# Mutating a nanobody against a polyketide cyclase/dehydrase

An asparagine on one helix of the target, a polyketide cyclase/dehydrase from Hyphomicrobiales, meets two loops of our starting nanobody at once. All structures here are computer models, and every binding outcome is a prediction drawn from them, not a measurement.

Target: MTTIVETTRIAERPDALWHEIGRFGAVGEWHPLLDKVESEGEREGCRRTAEAKDGSRQTERLFETDAEQHFYRYGIESTTMPVRDYVAEFKVQDNHDGTSTVVWLAEFQPEADEPKATEAIRDFLRTGLNNLAAVHGK

Starting nanobody: EVQLVESGGGLVQAGGSLRLFCAASGFTLGNTQAAWLRQAPGKRREWVALILSSGSKYYADSVKDRFTISRDNAKNTVSLQMNSLKPEDTAIYFCARQTPDGELLWGQGTQVTVSS

Predicted structure:
Amino acid sequence: MTTIVETTRIAERPDALWHEIGRFGAVGEWHPLLDKVESEGEREGCRRTAEAKDGSRQTERLFETDAEQHFYRYGIESTTMPVRDYVAEFKVQDNHDGTSTVVWLAEFQPEADEPKATEAIRDFLRTGLNNLAAVHGK
Amino acid sequence: EVQLVESGGGLVQAGGSLRLFCAASGFTLGNTQAAWLRQAPGKRREWVALILSSGSKYYADSVKDRFTISRDNAKNTVSLQMNSLKPEDTAIYFCARQTPDGELLWGQGTQVTVSS
Repeated sequence: MTTIVETTRIAERPDALWHEIGRFGAVGEWHPLLDKVESEGEREGCRRTAEAKDGSRQTERLFETDAEQHFYRYGIESTTMPVRDYVAEFKVQDNHDGTSTVVWLAEFQPEADEPKATEAIRDFLRTGLNNLAAVHGK
Repeated sequence: EVQLVESGGGLVQAGGSLRLFCAASGFTLGNTQAAWLRQAPGKRREWVALILSSGSKYYADSVKDRFTISRDNAKNTVSLQMNSLKPEDTAIYFCARQTPDGELLWGQGTQVTVSS
């Protein structure tokens, strides 16, 4: 079991930030490596299909969403990555000073070549969070 | 203190070209991620180009095939070649770079103005 946690601080209130980025289907609006994200909806059990700029595609299922605590949890339904049992959480934490911390957690079992799979997933999460910080920068 | 400084902005006629530079001082950044973003008057900041540690490059649709991001590790710089400039490319352009320890550094920006 491999766990990756990436975080970034954003100078925006948590409810305002969640309104912008907290929908399951919204990841393609803010993640620079994604071209197209289509979502069946925002209810638990709905899927999103993500197409990356490198041409790869993934289907992910929403397990849980909580608009009050500002998180959603999801997993990969199918993937060509050498990993299995991939689950993730995307959360906006309240810093209680008018700012937020975005936390993106992923857990998975690498099948082979663990350093490459781990590095790719870490880069994907970090790239998304770096862009959020850059766009919402002071 | 580590600082990023953008340069190369200016006034140019539509159809022209500019090359922006982002230099880091006080620290060698290596192959870390870098991005160019821009902010037009009255608009939110948006990303335009990204280079990953692997060297892979990505562009926003609005600048694809006109802009090229490059990284020169020997000079500790990142650059943005901007060709076929349009008035809508007018903006303050910002460089962002990831440090080896995961922090994100920012420049103060350089103005690009494209006249028709």

That asparagine is Asn130. Numbering is sequential along each chain, not by an antibody scheme. Each step mutates the baseline, the best design so far, and is compared with it.

## Step 1: Y59H

The binder's Tyr59, in CDR2, only grazes target Lys53. Is Y59H better, worse or equivalent?

Prediction: About equivalent.

Histidine grazes Lys53 too, so little seems to depend on this contact. The baseline stays.

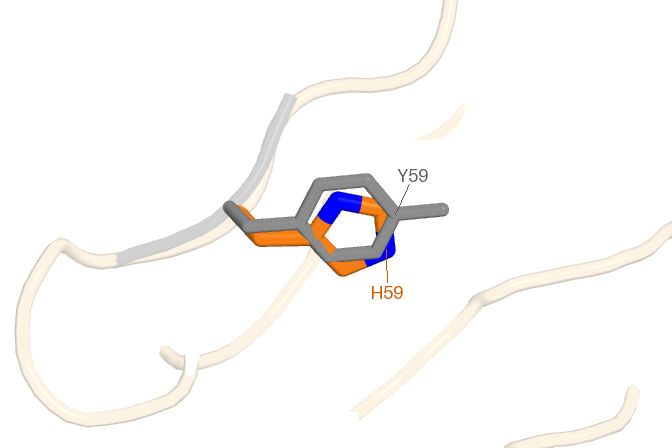
Y59H, with no target residue close enough to draw; close-ups show old side chains gray, new ones orange and target residues blue. In every panel, a dashed line is a polar contact in that particular model; the text counts only contacts that most of the models share.

## Step 2: Y58T+Y59Q

In CDR2, Tyr58 rests against target Leu33 and Lys53, while Tyr59 brushes Lys53. Does Y58T+Y59Q improve binding?

Prediction: No, it makes binding much worse.

Thr58 keeps Lys53 but loses Leu33, and Gln59 still brushes Lys53. The lost ring at 58 is a plausible cause, though the mutations are not separated.

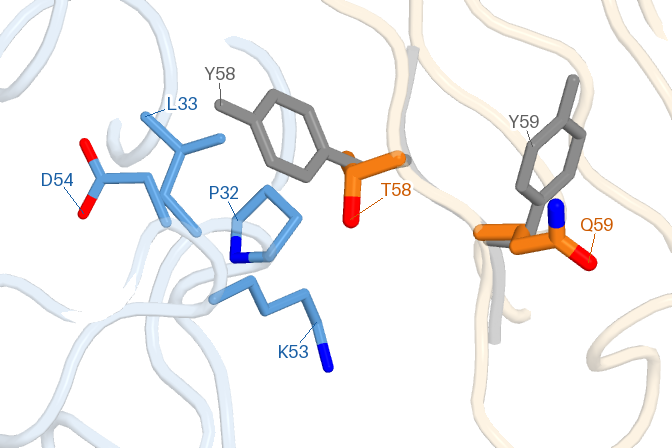
Y58T+Y59Q beside target Pro32, Leu33, Lys53 and Asp54.

## Step 3: Q33N

The binder's Gln33, in CDR1, hydrogen-bonds to target Thr127 and Asn130. What is the expected effect of Q33N?

Prediction: Greatly diminished binding.

The model offers no reliable placement. Asparagine has the same amide but is one carbon shorter, perhaps too short to reach both partners.

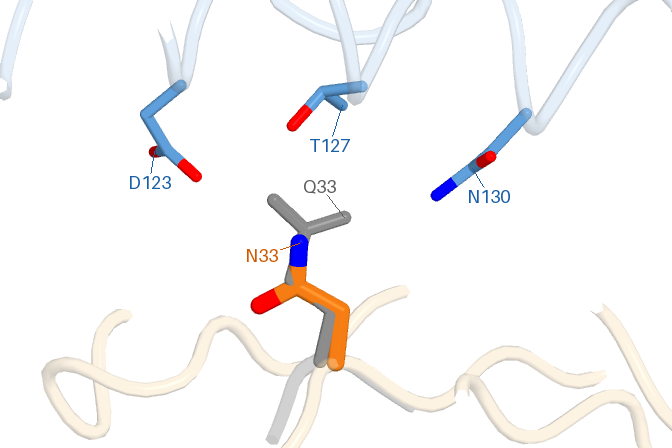
Q33N near target Asp123, Thr127 and Asn130.

## Step 4: Y59W+L104S

Tyr59 skims target Lys53, and Leu104, in CDR3, lies against target Asn130. Will the target be bound less tightly after Y59W+L104S?

Prediction: Yes, far less tightly.

The pose is too uncertain to read contacts from. Serine's lost packing surface, tryptophan's bulk or both could be responsible.

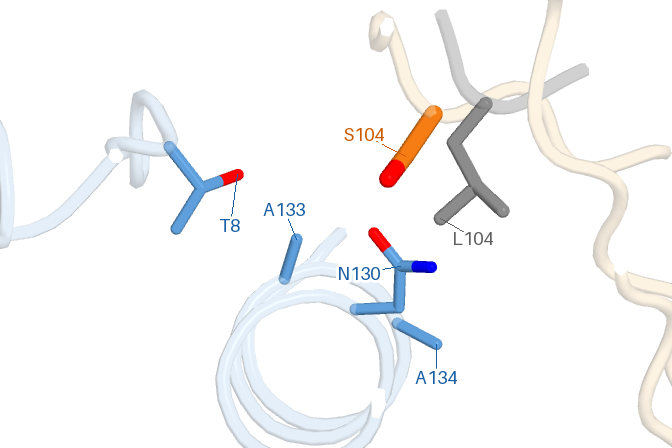
L104S near target Thr8, Asn130, Ala133 and Ala134.

## Step 5: Y58L

This time Tyr58, which covers target Leu33 and Lys53, changes alone. How would you rate Y58L?

Prediction: Very harmful, most likely.

No dependable pose emerges. Since neither leucine nor threonine has served here, this loop surface probably prefers a broad aromatic ring.

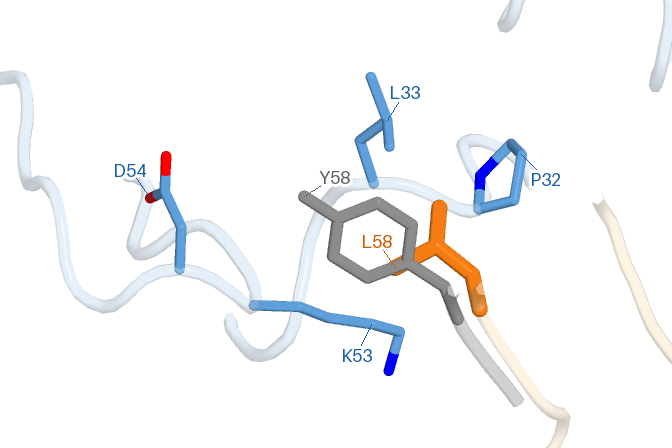
Y58L beside target Pro32, Leu33, Lys53 and Asp54.

## Step 6: Q33E+E103W

Gln33 bonds to target Thr127 and Asn130, while Glu103, in CDR3, has no lasting contact. How does Q33E+E103W bind compared with the baseline?

Prediction: More tightly.

Glu33 keeps both hydrogen bonds and presses against Thr127. Trp103 meets target Arg9, whose long side chain suits a flat ring, and Leu104 gains target Ala133 and Ala134. Either mutation could contribute, and both enter the baseline.

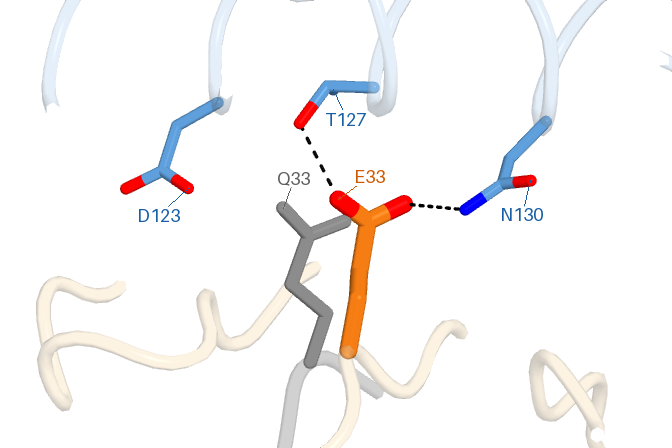
Q33E near target Asp123, Thr127 and Asn130.

## Step 7: E33D

The binder's Glu33 now holds target Thr127 and Asn130. Is E33D better, worse or equivalent?

Prediction: Much worse.

Asp33 keeps Asn130 and forms a salt bridge with target Arg126, but loses Thr127. Both shorter residues have fared badly here, suggesting that reach matters more than charge.

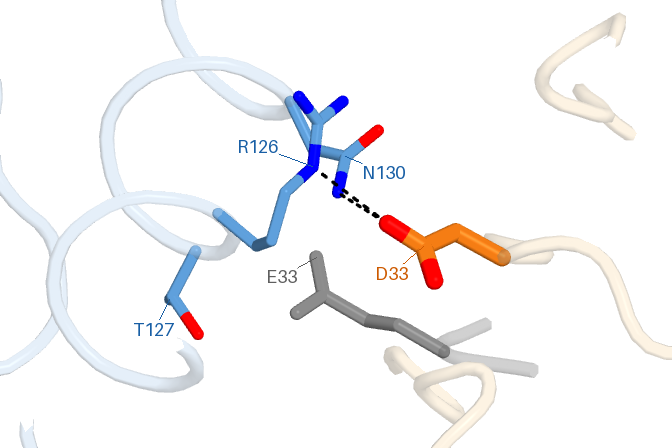
E33D among target Arg126, Thr127 and Asn130.

## Step 8: P100D

Pro100, in CDR3, makes no consistent contact with the target. Does P100D improve binding?

Prediction: Yes.

Asp100 makes none either, but Trp103 gains target Ala11 and Thr99, and the binder's Leu50 gains target Pro32. Removing proline's constraint may let the loop settle differently. P100D joins the baseline.

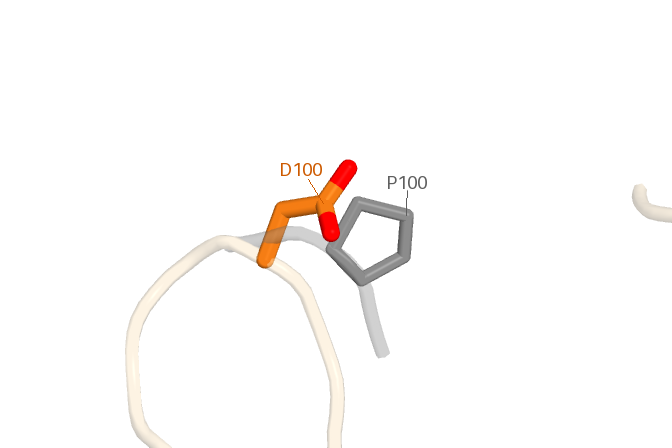
P100D, with no target residue close enough to draw.

## Step 9: L104F

Leu104 nestles against target Asn130, Ala133 and Ala134. What effect would you expect from L104F?

Prediction: Sharply diminished binding.

Phe104 loses Ala133, and neighboring Trp103 loses Ala11 and Thr99. The larger ring may fit this helix face less comfortably.

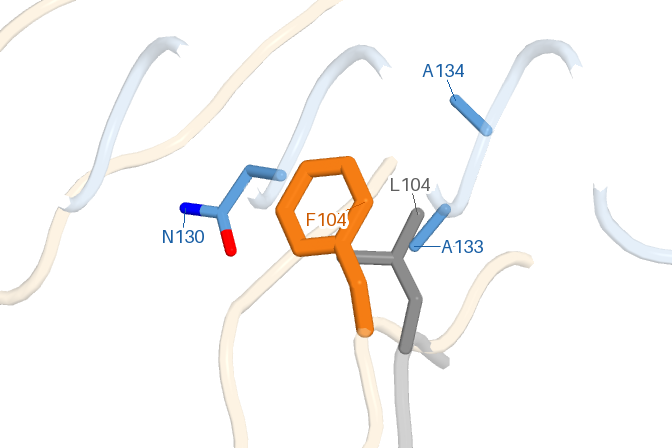
L104F against target Asn130, Ala133 and Ala134.

## Step 10: G102L

Gly102, in CDR3, makes a backbone-to-backbone hydrogen bond with target Arg9. Will G102L loosen binding?

Prediction: Yes, greatly.

Leu102 touches target Arg126 instead, and Trp103 loses target Ile10, Ala11 and Thr99. Glycine probably permits a backbone shape that fits the target's strand.

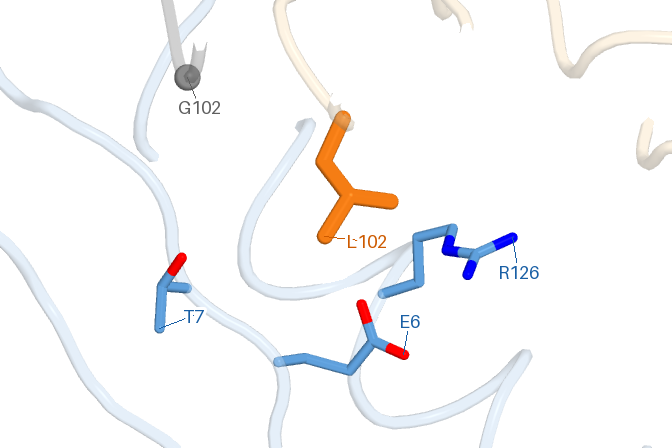
G102L near target Glu6, Thr7 and Arg126, with the old binder overlaid on the new pose.

## Step 11: L50Q

Leu50, in CDR2, leans on target Pro32 and Thr127. How would you rate L50Q?

Prediction: Neutral, most likely.

Gln50 hydrogen-bonds to Thr127 and Asn130, but Glu33 loses its own bond to Thr127. The exchange seems to cancel out, and Leu50 stays.

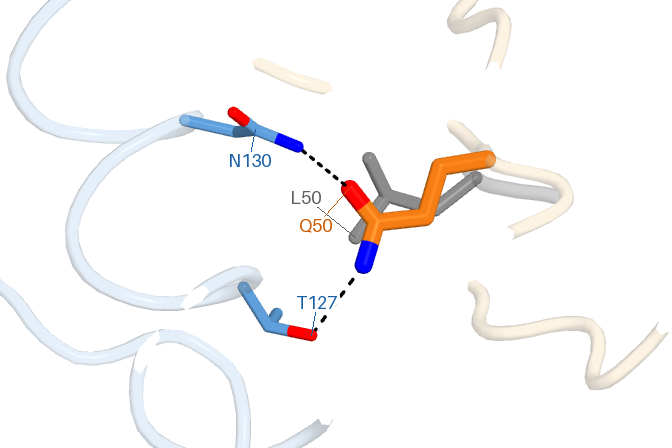
L50Q near target Thr127 and Asn130, with the old binder overlaid on the new pose.

## Step 12: Q98R+W103D

Gln98, in CDR3, lightly touches target Thr7, Thr8 and Asn130, while Trp103 covers Arg9, Ile10, Ala11 and Thr99. How does Q98R+W103D compare with the baseline?

Prediction: It binds far more weakly.

Arg98 bonds to Asn130 but brings its positive charge close to target Arg126. Asp103 has no stable partner, and Gly102's backbone bond disappears. Repulsion and lost packing may both count.

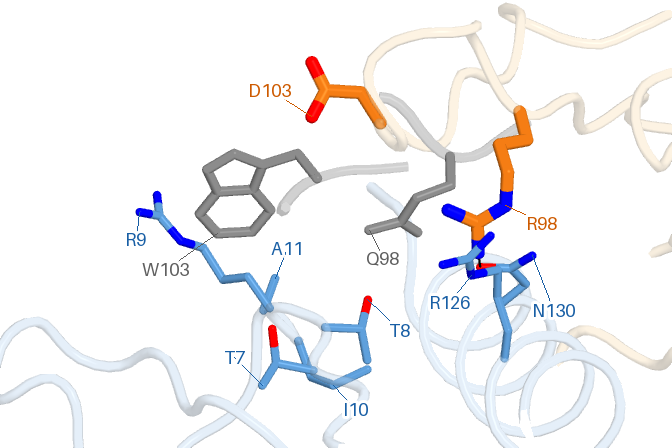
Q98R+W103D near target Thr8, Arg9, Ala11, Arg126 and Asn130.

## Step 13: L50I+W103Y

Leu50 contacts target Pro32 and Thr127, and Trp103 covers the patch around Arg9. Is L50I+W103Y better, worse or equivalent?

Prediction: Much worse.

Ile50 retains only Pro32, Tyr103 finds no lasting contact, and Gly102's bond is lost. A smaller ring may not span the patch, though isoleucine could share the blame.

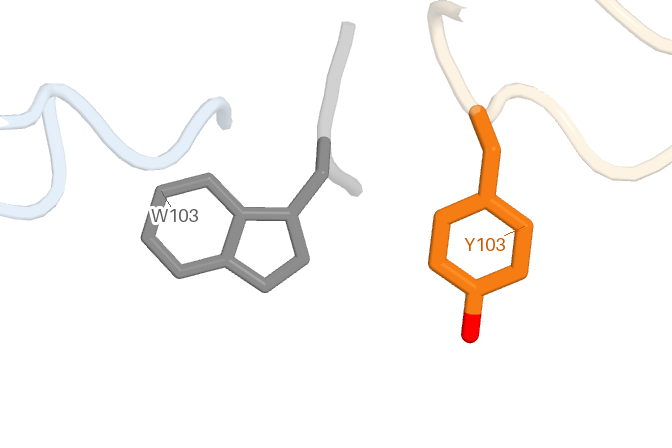
W103Y, with the old binder overlaid on the new pose and no target residue close enough to draw.

## Step 14: W103E

This mutation returns Trp103, lying over target Arg9, Ile10, Ala11 and Thr99, to the original glutamate. Does W103E improve binding?

Prediction: No, it makes binding worse.

Glu103 leaves the patch, and Gly102's bond goes too. This single change suggests that tryptophan contributes in its own right.

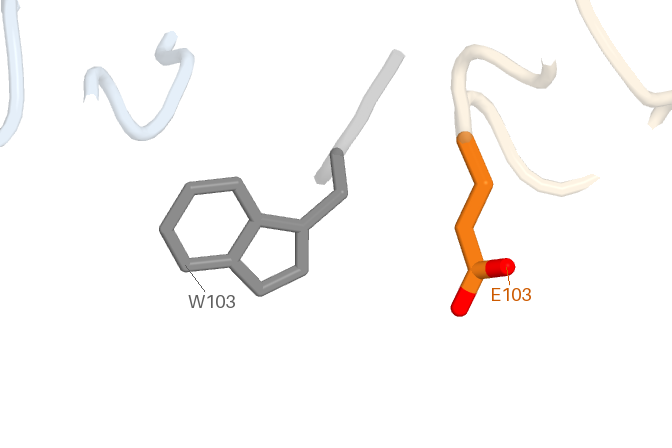
W103E, with the old binder overlaid on the new pose and no target residue close enough to draw.

## Step 15: L52Q

Leu52, in CDR2, only skims target Thr127. What is the expected effect of L52Q?

Prediction: Enhanced binding.

Gln52 hydrogen-bonds to Thr127 and rests against target Asp123, which gains a bond from the binder's Ser54. An amide probably suits this polar stretch of helix better than a hydrocarbon. L52Q joins the baseline.

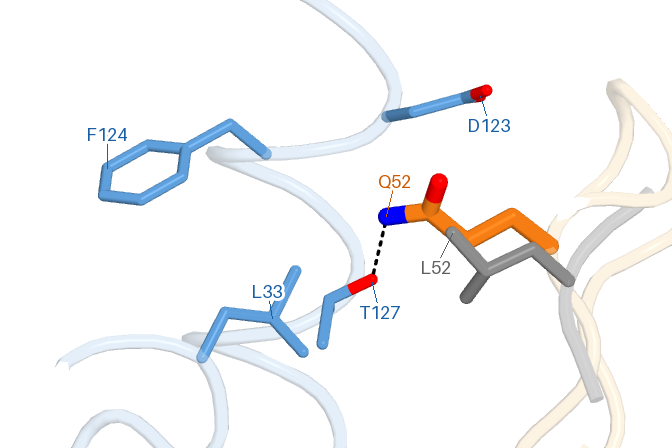
L52Q near target Leu33, Asp123, Phe124 and Thr127.

## Step 16: W103D

Trp103 still covers target Arg9, Ile10, Ala11 and Thr99. Will the target be bound less tightly after W103D alone?

Prediction: Yes, less tightly.

Asp103 holds nothing consistently, and Gln52 and Ser54 lose Asp123. Removing the ring seems to disturb distant contacts too.

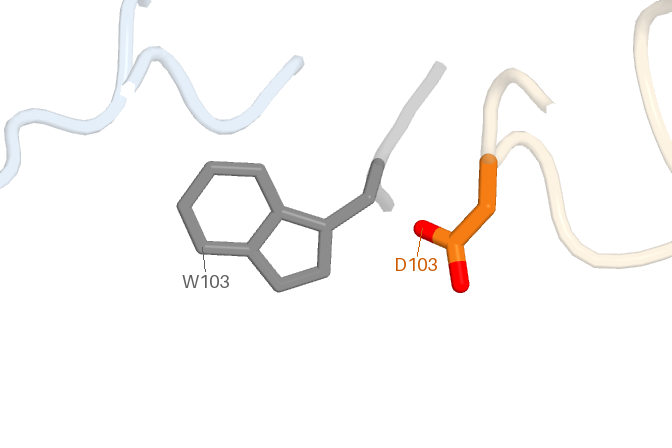
W103D, with the old binder overlaid on the new pose and no target residue close enough to draw.

## Step 17: A34V+W103D

Ala34, in CDR1, has no regular target contact, while Trp103 occupies the Arg9 patch. How would you rate A34V+W103D?

Prediction: Harmful, most likely.

Val34 also stays off the target. Asp103 now forms a salt bridge with Arg9, but the Asp123 contacts again vanish. One charge pair apparently cannot replace broad packing.

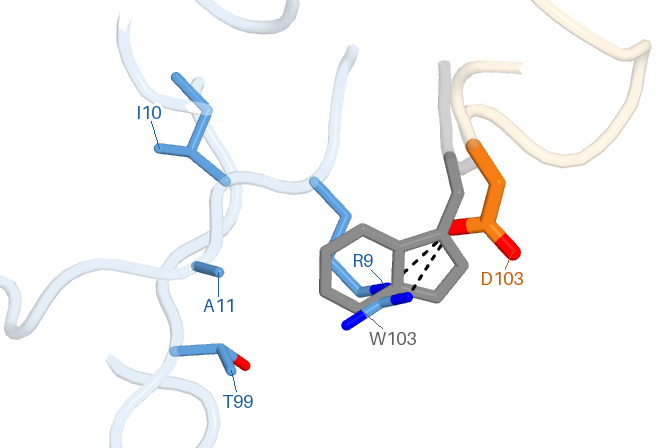
W103D near target Arg9, Ile10, Ala11 and Thr99.

## Step 18: Q98N+L104F

In this baseline, Gln98 bonds to target Thr8 and rests against Arg126, while Leu104 meets Asn130, Ala133 and Ala134. How does Q98N+L104F compare?

Prediction: It binds more weakly.

Phe104 keeps all three partners this time, but the shorter Asn98 makes only glancing contacts, and Ser54 loses its bond to Asp123. Either mutation could be the cause.

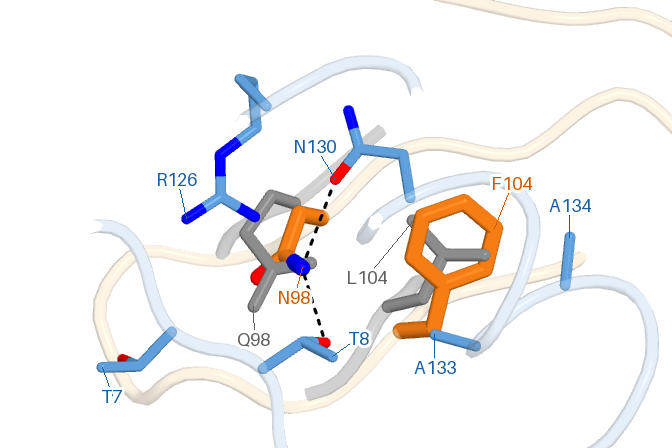
Q98N+L104F near target Thr8, Arg126, Asn130, Ala133 and Ala134.

## What this target wants

The best design, from step 15, carries Q33E+L52Q+P100D+E103W. It is predicted to bind far better than the starting nanobody, with a confidently modeled interface.

Final nanobody: EVQLVESGGGLVQAGGSLRLFCAASGFTLGNTEAAWLRQAPGKRREWVALIQSSGSKYYADSVKDRFTISRDNAKNTVSLQMNSLKPEDTAIYFCARQTDDGWLLWGQGTQVTVSS

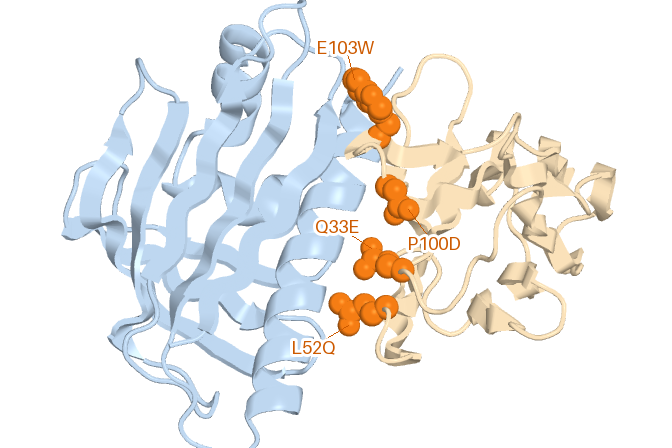
The final complex, with the target pale blue, the binder pale orange and side chains that differ from the start as orange spheres.

Along the target's helix, the predictions favor long polar side chains: glutamate or glutamine at binder position 33 for Thr127 and Asn130, and glutamine at 52 for Asp123 and Thr127. Leucine at 104 suits Asn130, Ala133 and Ala134.

At the target's strand, they favor Trp103 over the Arg9 patch, Gly102 for the backbone bond and Gln98 beside Thr8, with aspartate rather than proline at 100. Tyr58 covers target Leu33 and Lys53. The framework adds Trp47 against Pro32 and Lys53, Trp106 against Ala134, and a salt bridge from Arg44 to target Glu20, though none was mutated.

Gln50 and His59 appear tolerated. The predictions argue against shortening residue 33, giving up the ring at 58, enlarging 102 or 104, or replacing Trp103 with an acid, and, less certainly, against a positive charge beside target Arg126.